# Side-chain replacements in a nanobody against glutaredoxin-S2

The starting design was a 120-residue nanobody (VHH) modelled against monothiol glutaredoxin-S2 from Pentapetalae. All structures and binding changes described here were computed, not measured.

Target sequence: MEKVMRLATEKGVVIFTKSSCCLCYAVNILFQEIGVFPVVHEIDKDPEGKEMEKAITKLGCNAPVPAVFIGGRLVGSTNEVMSLHLSGSLVPLLRPYRI

Starting nanobody: QVQLVESGGGMVQPGGSLRLSCAASGFTSETYNMSWVRRAPGKGPEWVSDIEYRTDDPRYADSVKGRFTISRDNAKNTLYLQMNSLKPEDTALYYCVKLEESEFRISLSWGQGTQVTVSS

A model of the two together, with the target as the first chain:
Amino acid sequence: MEKVMRLATEKGVVIFTKSSCCLCYAVNILFQEIGVFPVVHEIDKDPEGKEMEKAITKLGCNAPVPAVFIGGRLVGSTNEVMSLHLSGSLVPLLRPYRI
Amino acid sequence: QVQLVESGGGMVQPGGSLRLSCAASGFTSETYNMSWVRRAPGKGPEWVSDIEYRTDDPRYADSVKGRFTISRDNAKNTLYLQMNSLKPEDTALYYCVKLEESEFRISLSWGQGTQVTVSS
Repeated sequence: MEKVMRLATEKGVVIFTKSSCCLCYAVNILFQEIGVFPVVHEIDKDPEGKEMEKAITKLGCNAPVPAVFIGGRLVGSTNEVMSLHLSGSLVPLLRPYRI
Repeated sequence: QVQLVESGGGMVQPGGSLRLSCAASGFTSETYNMSWVRRAPGKGPEWVSDIEYRTDDPRYADSVKGRFTISRDNAKNTLYLQMNSLKPEDTALYYCVKLEESEFRISLSWGQGTQVTVSS
């Protein structure tokens, strides 16, 4: 739990992924098109990855990847990000973190 | 807990008008927009309109510009969508949505939706 929260709060936009995750790549591309470059953490390459996955699930992301954090707060996974985008809420939420 | 209740849907002929309302209660944050989103048969959600919470600036999808007018009554916590010159393509379930933020999460709250049907 502590590692996930530390990593999620160190930068403005953070995505926890696995190296085989196609949807994680799609979400990253969407953010880049908006002008945001997330910090990506591949949990399947982390020695603590299984504990990090449990922590992400406890926070409410049951996919569990991609797990997207904006401003240190869990948004969710692909479906939640797309819902934000299609509802017009994603760009305003990301605006403070655009380069 | 945010509760969003839409009303004002119905059946109208092409060229007709409807006014949708969304009554909101139990808000925990005032920092995010309330929005209208619609879901046509066999399609995914489509953003329609919102009002920027800081400036009251309305925004519209290109498909509805000039025909729809969004407004709000902050005293009643109510969002409105005036829909004029309705077309069959506007047929959809219309949802009121609001972004909610807590210490640990950001999420969308959705109302139940109100059906708008435009047909001869």

Residues are numbered sequentially along each chain, not by an antibody scheme. The binder's CDR3 loop lay along a target strand, where F104 and I106 formed backbone hydrogen bonds with target L74, and E101 made a salt bridge with target R73. Binder L99 and L108 rested against a target helix around L84, while framework residues V37, P45 and W47 covered target L86 through G88.

## 1. Y32L

Binder Y32, in CDR1, rested against target L93. The Y32L mutant was predicted to be a better binder than the starting design and became the current lead.

The leucine made no lasting target contact, and binder E101 and S102 lost some contact with target R73, although the salt bridge remained. These changes did not explain the gain.

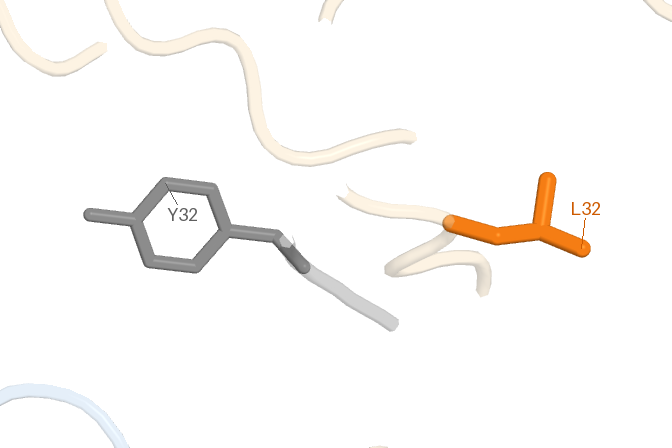
Y32L with the old binder laid onto the new pose, the old side chain gray and the new one orange; target residues, blue in the close-ups, are too distant to be drawn. The close-ups each come from a single predicted structure, whose polar contacts are dashed; a bond that most other predictions lack is treated as absent in the text.

## 2. F104D

Binder F104, in CDR3, paired its backbone with that of target L74. The calculation for F104D gave weaker binding, so phenylalanine stayed.

The mutant could not be placed reliably on the target. Aspartate offers the same backbone groups, so the side chain probably mattered, perhaps by shaping the loop.

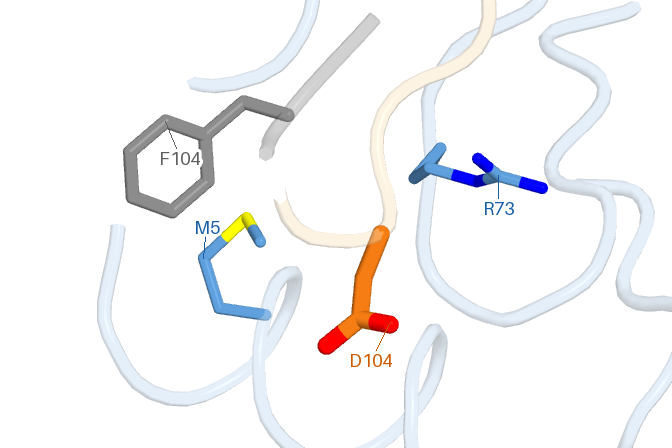
F104D laid onto the earlier design's pose, with target M5 and R73.

## 3. R59Y

Binder R59, in CDR2, hydrogen-bonded to the backbone of target G88. With R59Y, the predicted interaction suffered greatly, and the replacement was dropped.

No dependable binding geometry emerged. A rigid tyrosine may have been unable to reach a backbone group accessible to the long, flexible arginine.

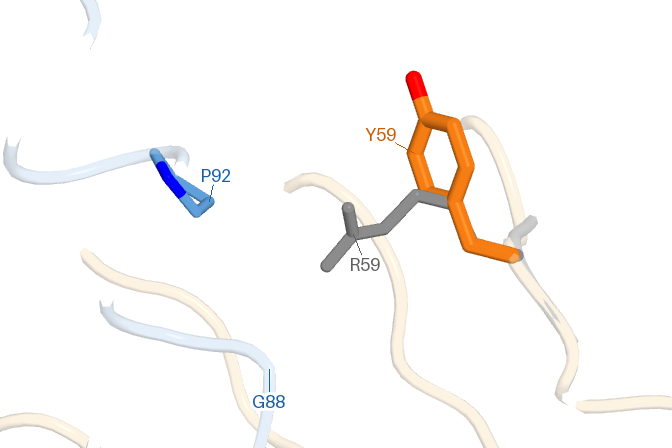
R59Y laid onto the earlier design's pose, with target G88 and P92.

## 4. E101Q

Binder E101, in CDR3, formed the salt bridge with target R73. The E101Q mutant was expected to bind more avidly than the current lead and was carried forward.

The neutral glutamine lay against target R73, and binder S102 regained its backbone hydrogen bond to that residue. Binder R105 also bonded to the backbone of target L59, and binder W110 met target S87. Giving up the salt bridge may have let the whole loop settle better.

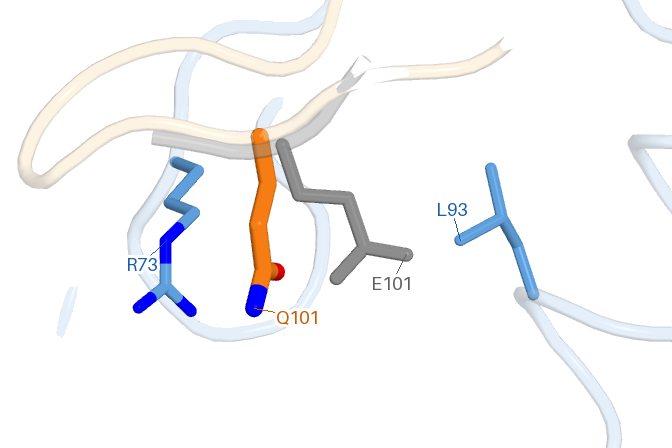
E101Q with target R73 and L93.

## 5. I106A and L108S

In CDR3, I106 touched target R73, V75 and L93, while L108 touched target S83 and L84. With I106A and L108S together, the model held the target far more weakly, and neither was kept.

The mutant's placement was uncertain. Shortening both side chains probably removed useful nonpolar surface, but their separate effects were unknown.

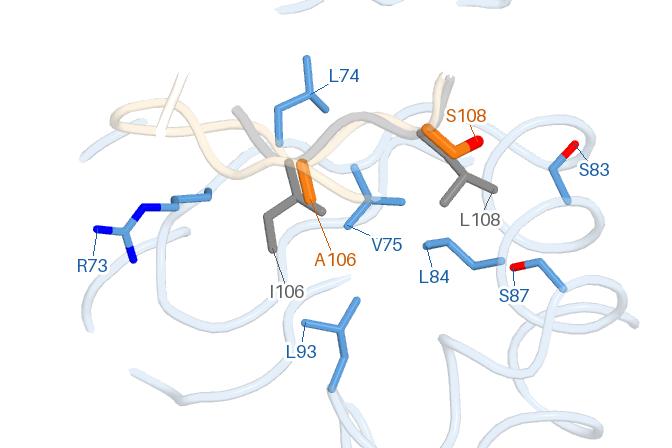
I106A and L108S laid onto the earlier design's pose, with target R73, V75, S83, L84 and L93.

## 6. S102E and I106Y

In CDR3, the backbone of S102 bonded to target R73, and I106 sat against target R73, V75 and L93. The mutant carrying S102E and I106Y was predicted to be a better binder than the current lead, and both replacements were kept.

E102 preserved the backbone bond. Y106 retained the isoleucine's contacts and also reached target I70, touching it and hydrogen-bonding to its backbone. Elsewhere, binder N33 bonded to target S89, binder S35 bonded to the backbone of target S87, and binder E52 formed a salt bridge with target R95, while binder W110 left target S87. Tyrosine's reach was a plausible cause, though this pair alone could not establish it.

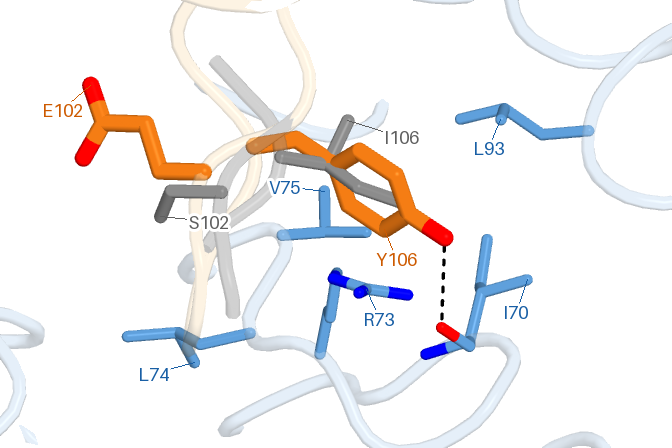
S102E and I106Y with target I70, R73, L74, V75 and L93.

## 7. L99F and L108F

In CDR3, L99 contacted target L84, S89 and L93, and L108 contacted target S83 and L84. Computed binding for L99F with L108F was much weaker, so both leucines stayed.

The model found no convincing arrangement. One or both rings may have been too bulky for this helical surface, despite being nonpolar like leucine.

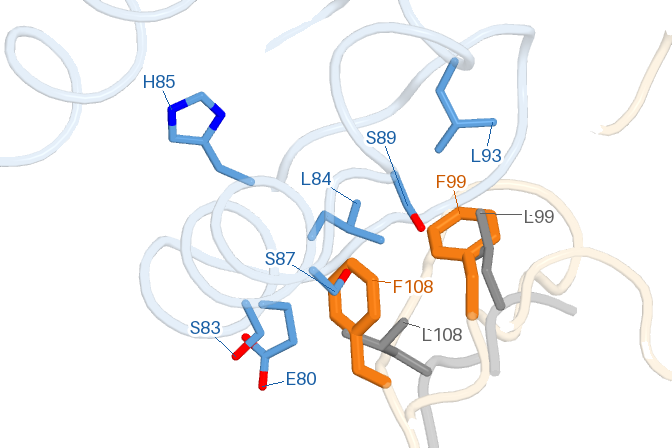
L99F and L108F laid onto the earlier design's pose, with target S83, L84, S89 and L93.

## 8. Y106I

Binder Y106 touched target I70, R73, V75 and L93; Y106I restored the starting residue while leaving E102 in place. The modelled interaction suffered badly, and tyrosine was retained.

Isoleucine kept the backbone pairing with target L74 but lost target I70 and V75, and binder R105 lost its hold on target L59 and L74. This single reversal suggested that tyrosine had supplied the gain in mutant 6.

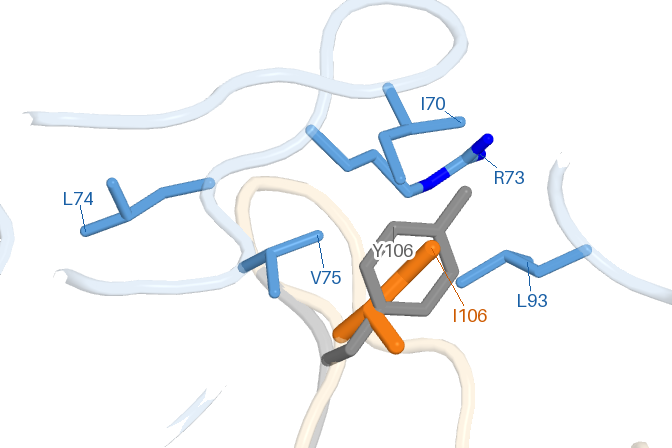
Y106I with target I70, R73, L74, V75 and L93.

## 9. R105V

Binder R105, in CDR3, leaned on target L74 and bonded to the backbone of target L59. The R105V mutant was expected to bind less avidly than the current lead and was set aside.

Valine still touched target L74, but its side chain cannot donate a hydrogen bond. Losing the link to target L59 was the likely cost.

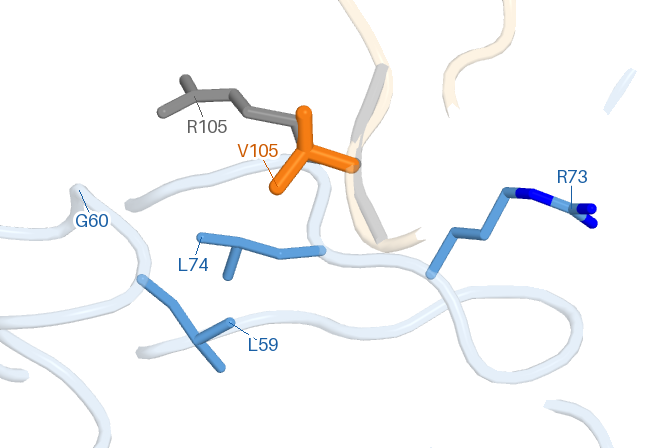
R105V with target L59, G60, R73 and L74.

## 10. E103K and Y106V

In CDR3, the backbone of E103 bonded to target R73, and Y106 spanned target I70, R73, V75 and L93. With E103K and Y106V, the target was predicted to be held far more weakly, and the current lead stood.

K103 only grazed target R73, and V106 no longer reached target I70, although binder Q101 gained a hydrogen bond to target R73. Losing tyrosine probably hurt, as in mutant 8, and a positive charge near the target's arginine may have added to the penalty.

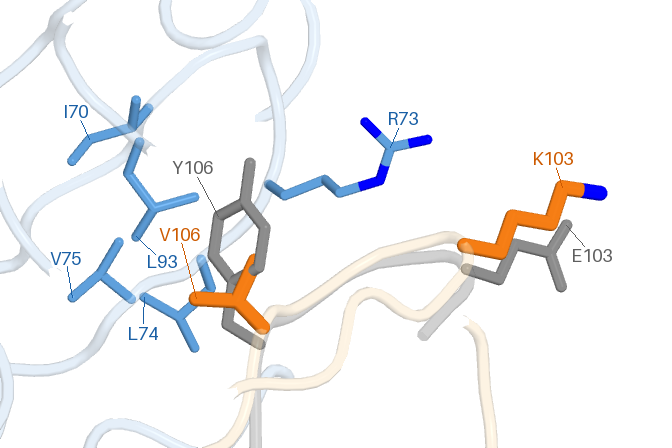
E103K and Y106V with target I70, R73, V75 and L93.

## 11. Q101E and Y106I

Binder Q101 lay against target R73, and binder Y106 bonded to the backbone of target I70. Reverting both, through Q101E and Y106I, gave a far worse predicted binder than the current lead, so neither was adopted.

The salt bridge with target R73 returned, but contact with target I70 vanished. Binder N33, V97 and E103 also lost contacts with target S89, S87 and R73, respectively. The restored charge pair apparently could not make up for the missing tyrosine.

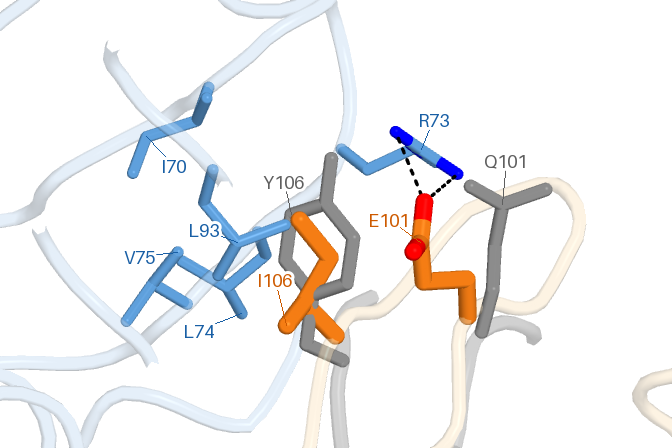
Q101E and Y106I with target I70, R73, V75 and L93.

## 12. D50Y

Binder D50, in CDR2, only brushed target S87 and G88. The calculation for D50Y gave much weaker binding, and aspartate stayed.

No trustworthy complex was obtained. Light contact need not mean spare room, and the large ring may have crowded this part of the target.

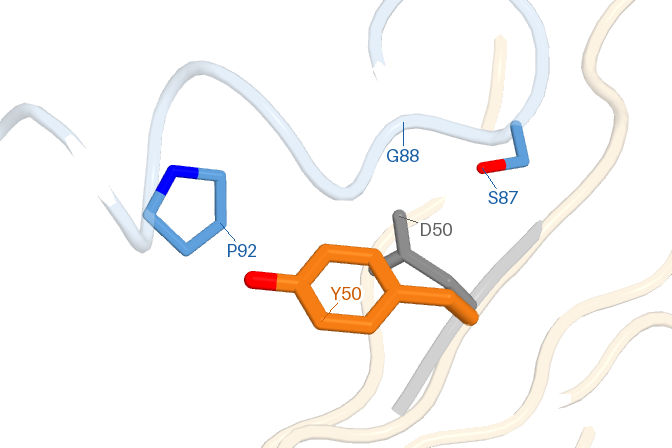
D50Y laid onto the earlier design's pose, with target S87, G88 and P92.

## 13. E102D and L108E

Binder E102 bonded through its backbone to target R73, and binder L108 rested on target S83 and L84. With E102D and L108E, the predicted interaction benefited, and this mutant became the current lead.

D102 kept the backbone bond. E108 preserved the leucine's contacts and added hydrogen bonds to target S83 and S87. Binder W110 also bonded to target S83, and binder P45 met target L86. In exchange, binder E52 lost its salt bridge with target R95, binder L99 left target S89, and binder E103 lost its bond to target R73.

Glutamate plausibly suited this helix because its carbon stem can lie against a leucine while its carboxylate accepts hydrogen bonds from serines. Neither replacement was tested alone, however, so the credit belonged to the pair.

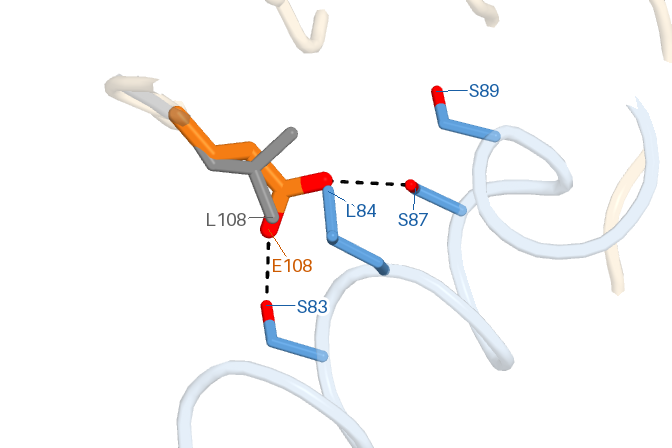
L108E with target S83, L84, S87 and S89.

## 14. F104E and R105I

Binder F104 touched target L59 and paired with the backbone of target L74, while binder R105 lay on target L74 and bonded to the backbones of target L59 and G60. The mutant with F104E and R105I was expected to bind far less avidly than the current lead and was discarded.

Its position on the target was unresolved. Both replacements may have contributed, since an acid at 104 and a branched nonpolar residue at 105 had each been unfavorable alone.

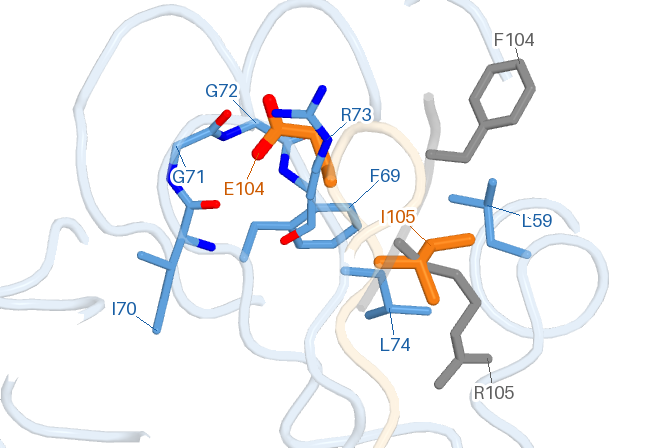
F104E and R105I laid onto the earlier design's pose, with target L59, G72, R73 and L74.

## 15. R59Y

Binder R59 still bonded to the backbone of target G88, but now sat near the like-charged target R95. With R59Y in this background, the model again held the target far more weakly, and arginine stayed.

Tyrosine lay against target R95 but lost the bond to target G88. Binder N33 and L99 also lost contacts with target S89 and L84, respectively. The backbone bond seemed to be worth more than relief from charge repulsion.

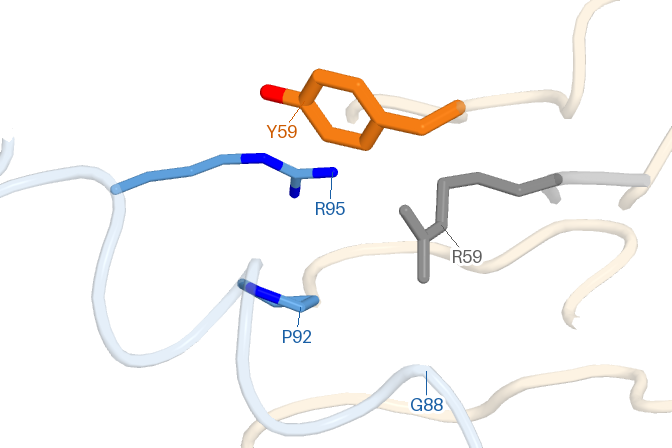
R59Y with target G88, P92 and R95.

## 16. E103Y

Binder E103 now made only glancing contact with target R73. The E103Y mutant was predicted to be a far worse binder than the current lead and was not kept.

The model could not settle on a placement, and so slight a contact did not explain the loss. Glutamate may have supported the loop's shape or attracted target R73 from a distance.

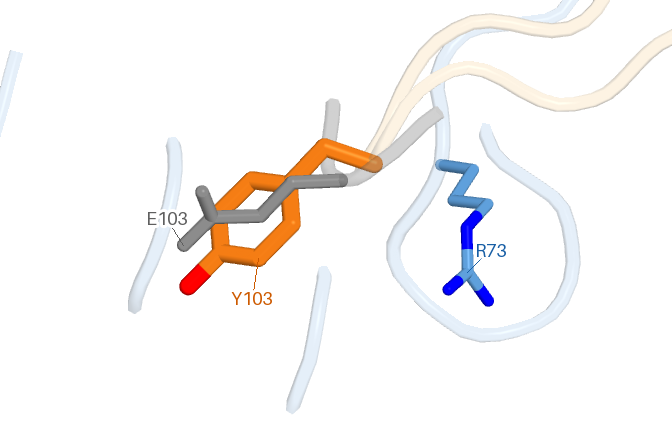
E103Y laid onto the earlier design's pose, with target R73.

## 17. L99D

Binder L99 nestled against target L84 and L93. Computed binding for L99D was much weaker, so leucine was retained.

There was no reliable structure to inspect. Placing a short, charged side chain between leucines would probably strip it of water without offering a polar partner in return.

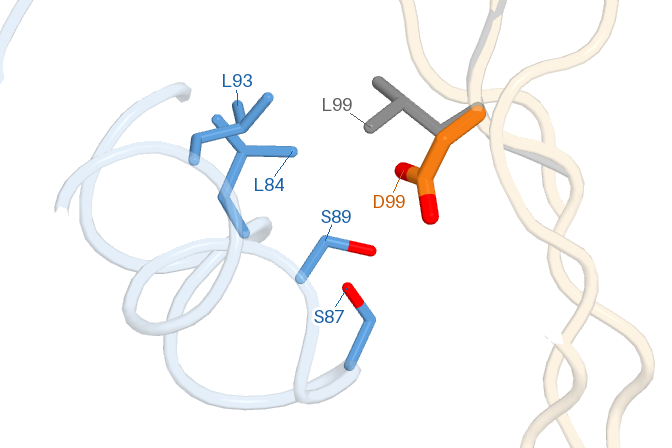
L99D laid onto the earlier design's pose, with target L84, S87, S89 and L93.

## 18. S35V and Y106W

Binder S35, in CDR1, bonded to the backbone of target S87, and binder Y106 to that of target I70. With S35V and Y106W, the predicted interaction suffered severely, and both were rejected.

The binding geometry was uncertain. Each replacement removed a hydroxyl and added bulk, so either could have disturbed the fit.

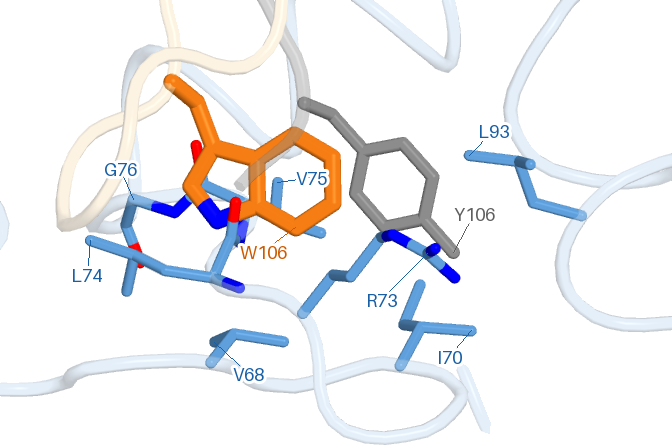
Y106W laid onto the earlier design's pose, with target I70, R73, V75 and L93.

## 19. Y106F

Binder Y106 lay among target I70, R73, V75 and L93 and bonded to the backbone of I70; Y106F removed only its hydroxyl. This mutant was expected to bind far less avidly than the current lead, and tyrosine stayed.

No well-defined complex was predicted. Because the ring remained, the result pointed to the hydroxyl, and presumably its bond to target I70, as central to tyrosine's advantage.

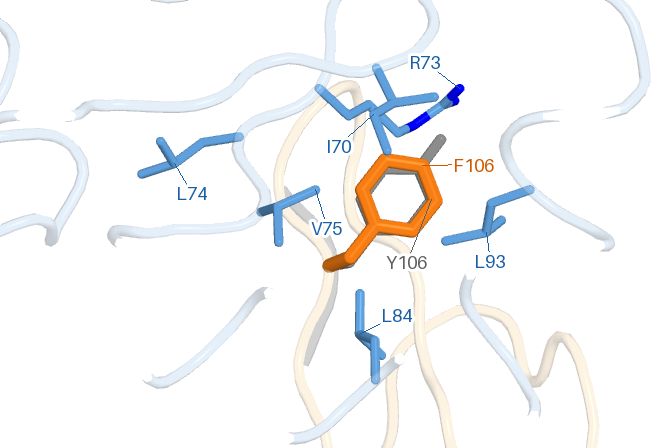
Y106F laid onto the earlier design's pose, with target I70, R73, V75 and L93.

## The final design and what the predictions favored

The best design overall was mutant 13, which differed from the start by Y32L, E101Q, S102D, I106Y and L108E. It was predicted to bind far better than the starting design, and its interface was modelled with confidence.

Final nanobody: QVQLVESGGGMVQPGGSLRLSCAASGFTSETLNMSWVRRAPGKGPEWVSDIEYRTDDPRYADSVKGRFTISRDNAKNTLYLQMNSLKPEDTALYYCVKLEQDEFRYSESWGQGTQVTVSS

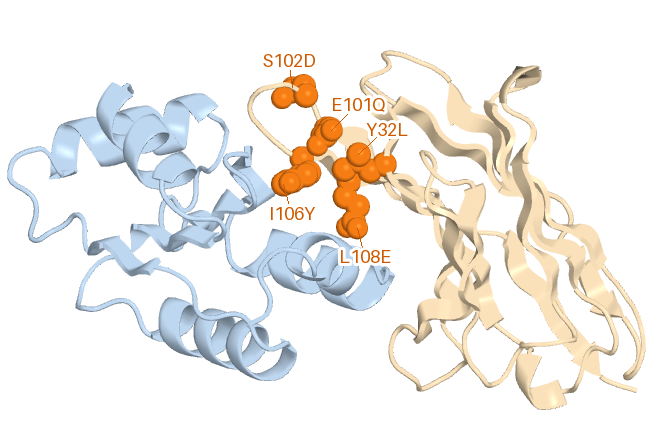
The whole final complex, with the target pale blue, the binder pale orange and the side chains that differ from the start as orange spheres.

The predictions favored a CDR3 that paired its backbone with target L74 through binder positions 104 and 106. Tyrosine at 106 was the best-supported preference, combining nonpolar contact with a hydrogen bond to the backbone of target I70. Beside it, the model preferred phenylalanine at 104, arginine at 105 to reach the backbones of target L59 and G60, and neutral glutamine at 101 against target R73.

On the target's helical surface, the predictions favored leucine at binder position 99 against target L84 and L93, and arginine at binder position 59 for the backbone of target G88. Glutamate at binder position 108, introduced together with D102, complemented target S83 and S87. Leucine was preferred to tyrosine at binder position 32 for reasons the contacts did not reveal.

The binder replacements to avoid, by these predictions, were those that removed the hydroxyl at 106 or the arginines at 59 and 105, put an acid at 99 or 104, or placed phenylalanines at both 99 and 108. Tyrosine was also strongly disfavored at binder positions 50 and 103, even though the acidic residues there made little contact with the target.